Nanobody variants against archaeal HypA

The target is the archaeal hydrogenase maturation factor HypA, or possibly one domain of it. The site in question is made up of helical surface and nearby loops, with a mix of nonpolar and charged side chains.

Target sequence: MHEVSVMADLIEAIKKELERYDVVSVKEVYLIVGKLTNLGSEQLEFAFEIMSKDSILDGSKLTIKEEEIEVRCSQCGYEGPVNNMDIGEESHFSVPILSCPKCGSAVIITAGKSCRVSSIDIEEAD

Starting nanobody (VHH): QVQLVESGGGLVQAGGSLRLSCAASGSVLGIDIAGWYRQAPGKQRELVAAITADGITKYADSVKGRFTISRGNAKNTVYLQMNSLSVEDTAVYYCAALILQPTPDGTGDNNSIYWGQGTQVTVSS

Co-folded model of the target and the binder:
Amino acid sequence: MHEVSVMADLIEAIKKELERYDVVSVKEVYLIVGKLTNLGSEQLEFAFEIMSKDSILDGSKLTIKEEEIEVRCSQCGYEGPVNNMDIGEESHFSVPILSCPKCGSAVIITAGKSCRVSSIDIEEAD
Amino acid sequence: QVQLVESGGGLVQAGGSLRLSCAASGSVLGIDIAGWYRQAPGKQRELVAAITADGITKYADSVKGRFTISRGNAKNTVYLQMNSLSVEDTAVYYCAALILQPTPDGTGDNNSIYWGQGTQVTVSS
Repeated sequence: MHEVSVMADLIEAIKKELERYDVVSVKEVYLIVGKLTNLGSEQLEFAFEIMSKDSILDGSKLTIKEEEIEVRCSQCGYEGPVNNMDIGEESHFSVPILSCPKCGSAVIITAGKSCRVSSIDIEEAD
Repeated sequence: QVQLVESGGGLVQAGGSLRLSCAASGSVLGIDIAGWYRQAPGKQRELVAAITADGITKYADSVKGRFTISRGNAKNTVYLQMNSLSVEDTAVYYCAALILQPTPDGTGDNNSIYWGQGTQVTVSS
């Protein structure tokens, strides 16, 4: 899943939703992006600026909220976040451990896969 | 490891033309999206032209009809053709791109943002 193709889909969905209103300008777009998507927030913001150019979205701000990974374990009943493991010596990289933090069994992922627009701040015509 | 290098700037008289080039080098699998930005003295940097991997182009109103962004045949080069230049086009022009490159562990590909160093365009009256 690449940032540009994802952003193209999001922008098309935003434009379709905006047809329901008499929009003068778009001030801000709020996006939820799950950690399991492996999408970069800076890359999404870069793509948004470029792809929104010369459209109703030109000049608007993109604000991204990162969705944490949550799991459910059918073996021990755990529900909640996962543990992480650092990779390399720089500690800049952290990898989620997608197994039950209590018992180590396989889990069902219940959050962290989203990529969606949560809200749009607009200015409507009088 | 990856570098964007602009070229083609310089001094030109009003009404003239320049062609800027932006070349990506290093471990590059492709340029996903690219843009030309400019910054005049005392002004904020602004996006003036953009192109996606599939060739969709976008332009600022101030340059529409005069500037054309395009890709080179090798796909690691982006051009900006600037025609009918005026003194208001005087600025440092920067290339910026989302560049697809292999991950260090070899398991996949990542996009990263790169900026060039800038090239000066000066339009004299």

All the structures and binding effects here come from a computer model's assessment of the interface, and none has been measured. Residues are numbered sequentially along each chain rather than by an antibody scheme. Each step is made on the best variant so far, which I call the working design. Initially that is the starting nanobody, which the model cannot place on HypA with any confidence.

Step 1 is Ala34Val in the binder's CDR1, where the alanine has no contacts we can rely on. When the change is modeled, the complex is essentially unaffected. The variant's placement is just as uncertain, so a little extra nonpolar bulk apparently settles nothing. Ala34 stays.

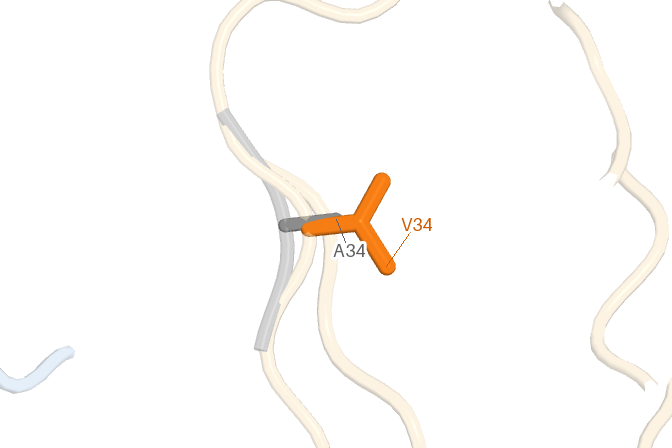
Ala34Val, with the old binder overlaid on the new pose and no target residue near enough to draw; close-ups show the old side chain in gray, the new one in orange and target residues in blue. In every panel, a dashed line is a polar contact in that particular model; the text counts only contacts that most of the models share.

Step 2, Asp32Val, replaces a CDR1 acid with no known partner by a branched nonpolar residue. In predicted binding, the advantage goes to the working design. Neither version has a dependable pose, so contacts cannot explain the loss.

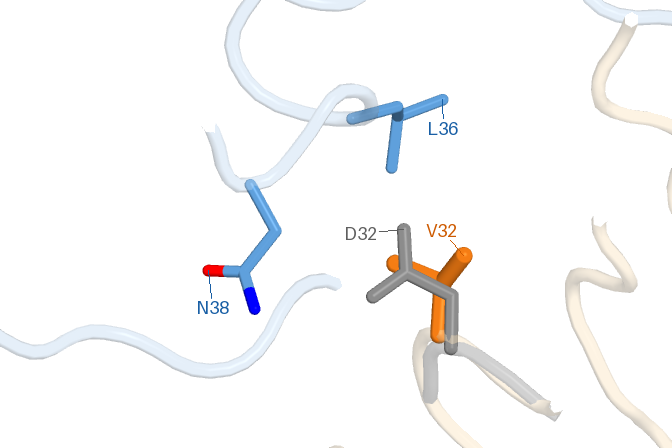
Asp32Val, with the old binder overlaid on the new pose, beside target Leu36 and Asn38.

Step 3 pairs Ile33Tyr in CDR1 with Asn111Thr in CDR3, neither position having assignable contacts. Honestly, the modeled mutant looks like a wash. It still has no clear placement, and the two changes could each be neutral or could cancel out. Neither is kept.

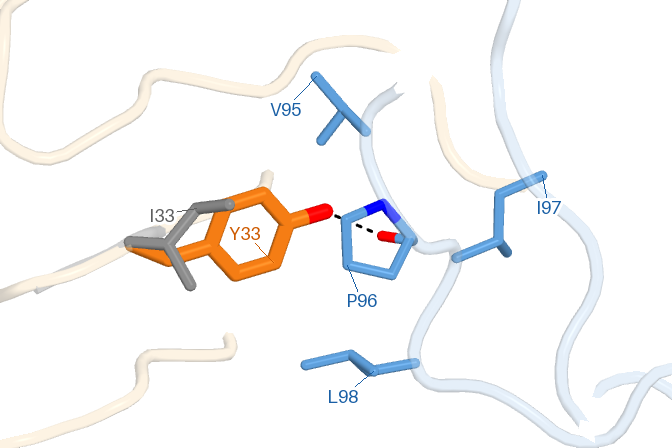
Ile33Tyr, with the old binder overlaid on the new pose, beside target Val95, Pro96, Ile97 and Leu98.

Step 4 is Asp32Leu, back at the CDR1 aspartate whose partners are unresolved. Of the two, the working design and this variant, neither is predicted to be the better binder. The pose remains uncertain and Asp32 stays. Since leucine and valine both remove the charge, that alone is unlikely to explain valine's poorer showing.

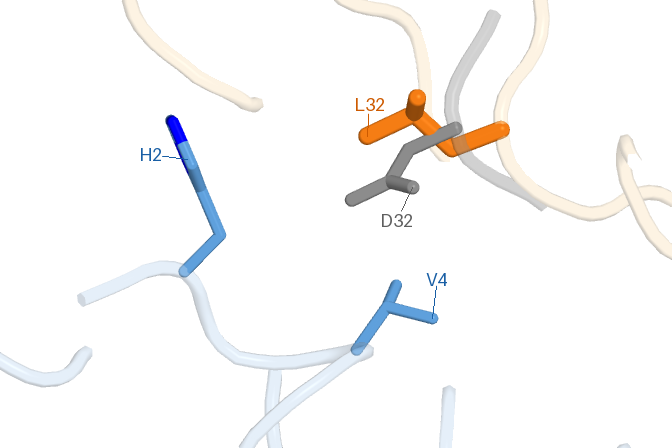
Asp32Leu with target His2 and Val4.

Step 5, Ile113Val, trims one carbon from a CDR3 side chain with no established contacts. If tested, it should come out behind the working design, according to the model. Losing nonpolar surface might be the cause, but there is no trustworthy structure to check that against.

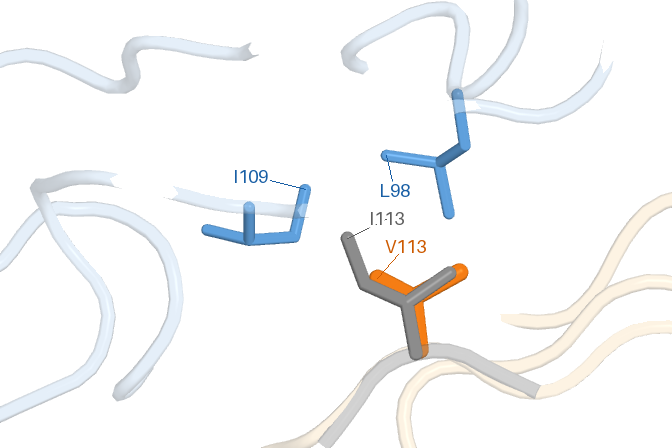
Ile113Val, with the old binder overlaid on the new pose, beside target Leu98 and Ile109.

Step 6 combines Tyr59Gly in CDR2 with Ala96Asp at the base of CDR3, again without known contacts. It would seem that the pair leaves predicted affinity lower. The variant cannot be placed reliably either. Removing an aromatic ring or putting a charge near the nanobody's core could disturb the scaffold, though that is only general chemistry.

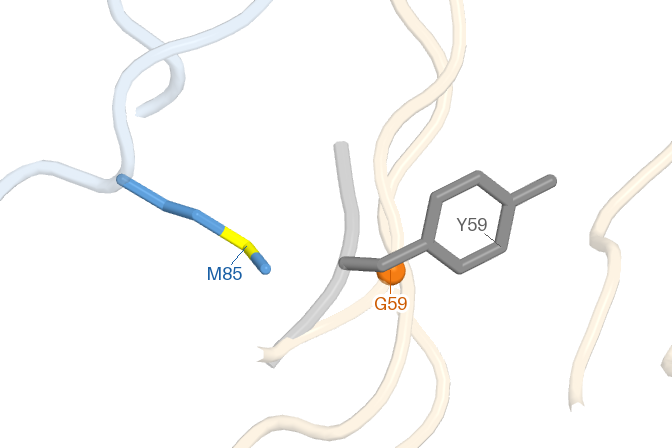
Tyr59Gly, with the old binder overlaid on the new pose, beside target Met85.

Step 7 makes Asn110Tyr and Ile113Leu, at two CDR3 positions with no defined partners so far. When these are modeled, the complex is stabilized, and the variant becomes the working design. There is now a credible pose, with binder Leu113 resting against target Glu42 and Phe46, while Tyr110 makes no consistent contact. Leucine branches farther from the backbone than isoleucine and may fit the phenyl ring better, but the changes arrive together and neither can take sole credit.

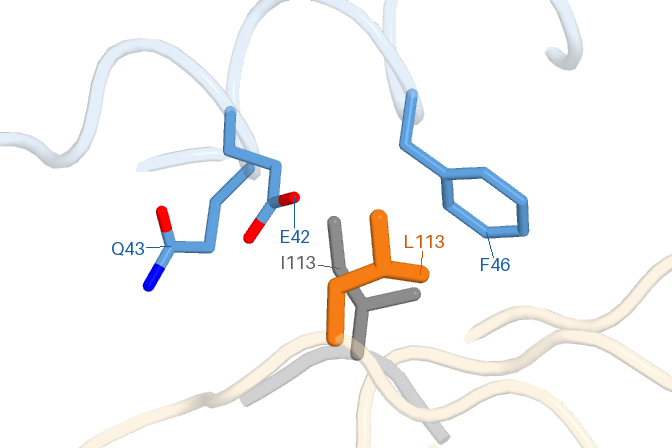
Ile113Leu with target Glu42, Gln43 and Phe46.

Step 8 is Ile33Leu with Leu113Gln. Binder Ile33 lies against target Val4, Phe46 and Ile50, and Leu113 against Glu42 and Phe46. The predicted advantage goes to the working design by a wide margin, and the variant loses its well-defined pose. A polar amide would plausibly cover target Phe46 less well than leucine does, although this step cannot separate the two changes.

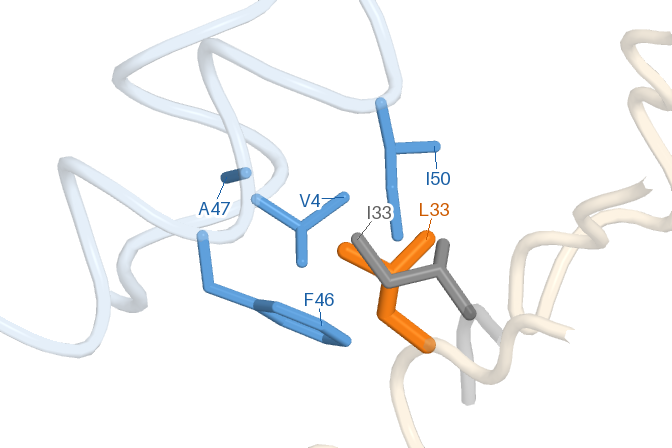
Ile33Leu with target Val4, Phe46, Ala47 and Ile50.

Step 9 enlarges two binder alanines through Ala34Met in CDR1 and Ala50Ile in CDR2. Ala34 only grazes target Phe46 and Ile50, while binder Ala50 sits against target Ile50. Honestly, this mutant looks like a long step backward in the prediction. No reliable pose survives. My reading is that the target helix passes too close for one or both of the larger side chains, nonpolar though they are.

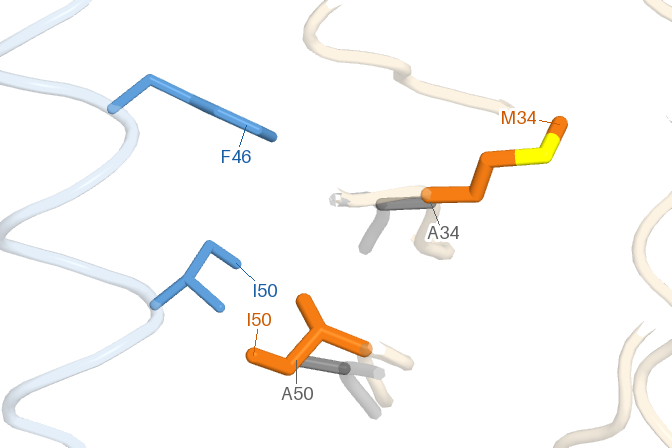
Binder changes Ala50Ile and Ala34Met, overlaid on the earlier design's pose, with target Phe46 and Ile50.

Step 10 joins Ile33Leu to Asn111Asp. Ile33 touches target Val4, Phe46 and Ile50, and binder Asn111 has a backbone hydrogen bond to target Gln43. Of the two designs, the better predicted binder is the working design, by far. The model can no longer settle on a placement. Aspartate could make the same backbone bond, but its charge may be unwelcome on a surface carrying target Glu3 and Glu42. This pair alone cannot assign the blame.

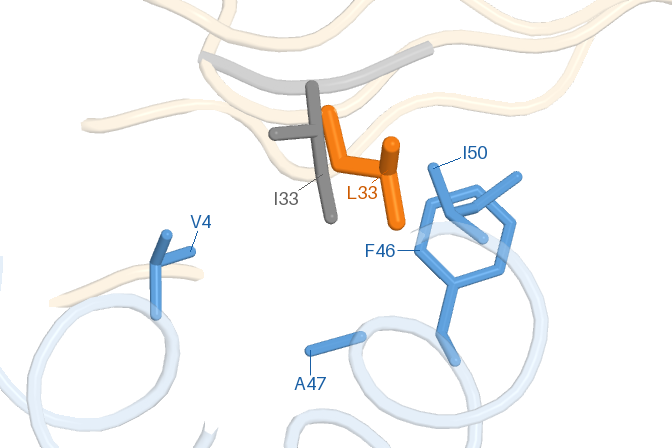
Ile33Leu, overlaid on the earlier design's pose, with target Val4, Phe46, Ala47 and Ile50.

Step 11 is Lys58Thr in CDR2. The lysine hydrogen-bonds to the backbone of target Met51 and Lys53 and also leans on Lys53. If tested, the variant is expected to come out far ahead, and it becomes the working design. Thr58 keeps the Lys53 contact and hydrogen-bonds to target Asp54. Elsewhere, binder Asp32 now meets target Val4, and framework Leu47 meets Lys53. As a lone change, this one earns the credit. A short, neutral side chain probably relieves repulsion between the two lysines and lets the surfaces sit closer.

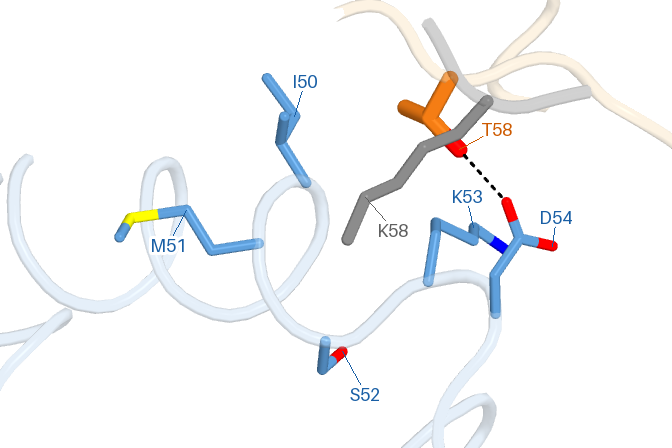
Lys58Thr with target Ile50, Met51, Ser52, Lys53 and Asp54.

Step 12 makes Leu98Glu and Leu113Lys in CDR3. Binder Leu98 covers target Gln43 and Phe46, and Leu113 covers Glu42 and Phe46. It would seem that these changes leave computed affinity much lower. The pose becomes unreliable. Lysine might look like a partner for target Glu42, but both positions also face Phe46, and burying charges there in place of leucines is likely to be costly.

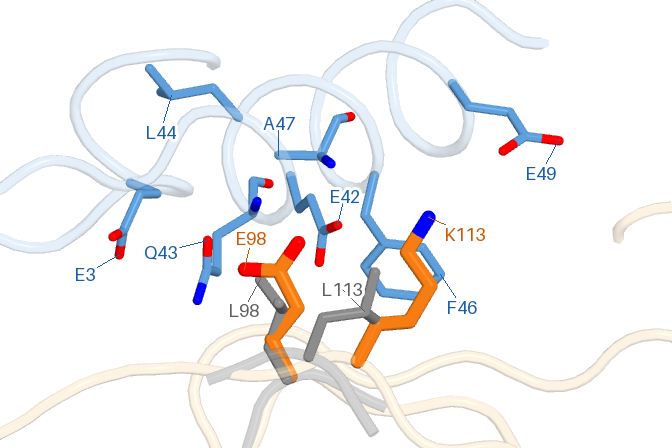
Leu98Glu and Leu113Lys with target residues including Glu3, Glu42, Gln43, Phe46 and Glu49.

Step 13 changes CDR1 neighbors through Asp32Ser and Ile33Leu. Asp32 contacts target Met1 and Val4, and Ile33 contacts Val4, Phe46 and Ile50. When the pair is modeled, the complex is stabilized, and both changes enter the working design. Ser32 just brushes Val4, while Leu33 keeps isoleucine's partners and also reaches target Ala47. The gain could reflect fuller packing, the removal of an acid beside a nonpolar patch, or both. Leu33 is evidently acceptable here, which points suspicion at Leu113Gln and Asn111Asp in steps 8 and 10, although those variants also lack Thr58.

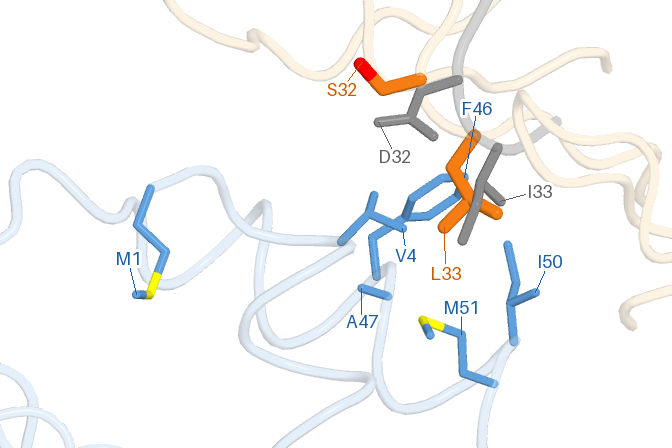
Ile33Leu and Asp32Ser with target Met1, Val4, Phe46, Ala47, Ile50 and Met51.

Step 14 is Ser32Met with Asn111Gln. Ser32 has its light touch on target Val4, and Asn111 hydrogen-bonds to target Glu3 in addition to its backbone bond with Gln43. For predicted binding, the advantage lies with the working design. Met32 still only skims Val4. Gln111 keeps the Gln43 bond and rests on target His2, but the Glu3 bond is gone, as is the contact between binder Pro104 and target Phe93. The longer amide may shift CDR3, while methionine seems to add little.

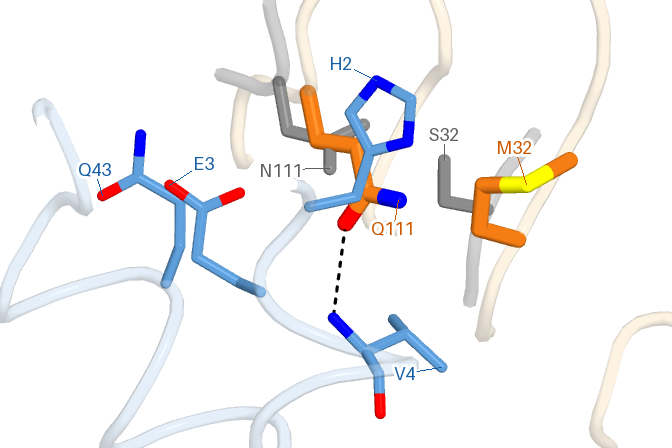
Asn111Gln and Ser32Met with target His2, Glu3, Val4 and Gln43.

Step 15 combines Asp109Thr with Asn111Gln in CDR3. Asp109 hydrogen-bonds to target His2, and Asn111 to Glu3 and Gln43. Honestly, the modeled mutant looks like a step backward. Thr109 makes only glancing contact with His2, whereas Gln111 lies against His2 and this time retains the bonds to Glu3 and Gln43. Losing the aspartate's hydrogen bond is a plausible cause, but glutamine appears in this setback and the previous one, so it may contribute too.

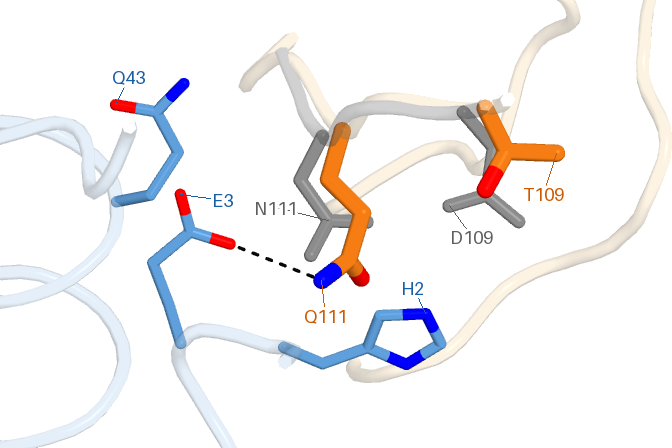
Asn111Gln and Asp109Thr with target His2, Glu3 and Gln43.

The best design overall is the one from step 13, carrying Asp32Ser, Ile33Leu, Lys58Thr, Asn110Tyr and Ile113Leu. It is predicted to bind far better than the start, and its interface is modeled with confidence.

Final sequence: QVQLVESGGGLVQAGGSLRLSCAASGSVLGISLAGWYRQAPGKQRELVAAITADGITTYADSVKGRFTISRGNAKNTVYLQMNSLSVEDTAVYYCAALILQPTPDGTGDYNSLYWGQGTQVTVSS

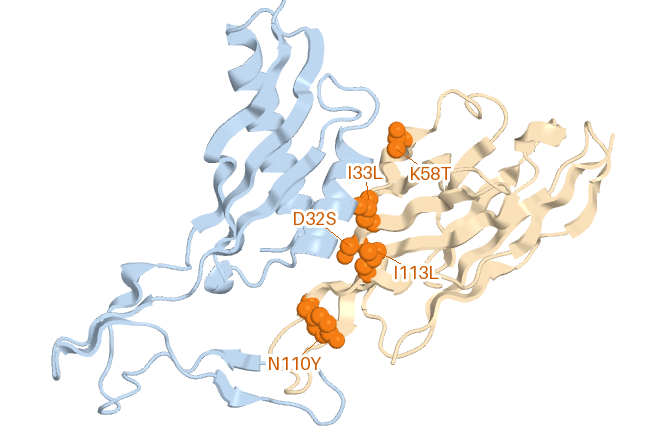
The whole final complex, with HypA in pale blue, the nanobody in pale orange and the side chains that differ from the start as orange spheres.

What the predictions favor against HypA is a close-fitting nonpolar surface over target Phe46 and Ile50. Binder Leu33, Leu98 and Leu113 gather around Phe46, together with Ala96 and framework Tyr37, which also hydrogen-bonds to target Glu49. Binder Leu33, Leu47 and Ala50 cover target Ile50.

Around that center, the model prefers short polar side chains on the binder: Thr58 for target Asp54, Asp109 for His2, and Asn111 for Glu3. Framework Lys64 forms a salt bridge with target Asp54, though binder Asp61 puts a like charge nearby. Binder Pro104 and Tyr110 both rest on target Phe93 in the final complex.

The clearest thing to avoid is lysine at binder position 58, beside target Lys53. On the less direct evidence of paired changes, the predictions also disfavor polar or charged replacements for Leu98 and Leu113, added bulk at positions 34 and 50 together, and an acid or a longer amide in place of Asn111.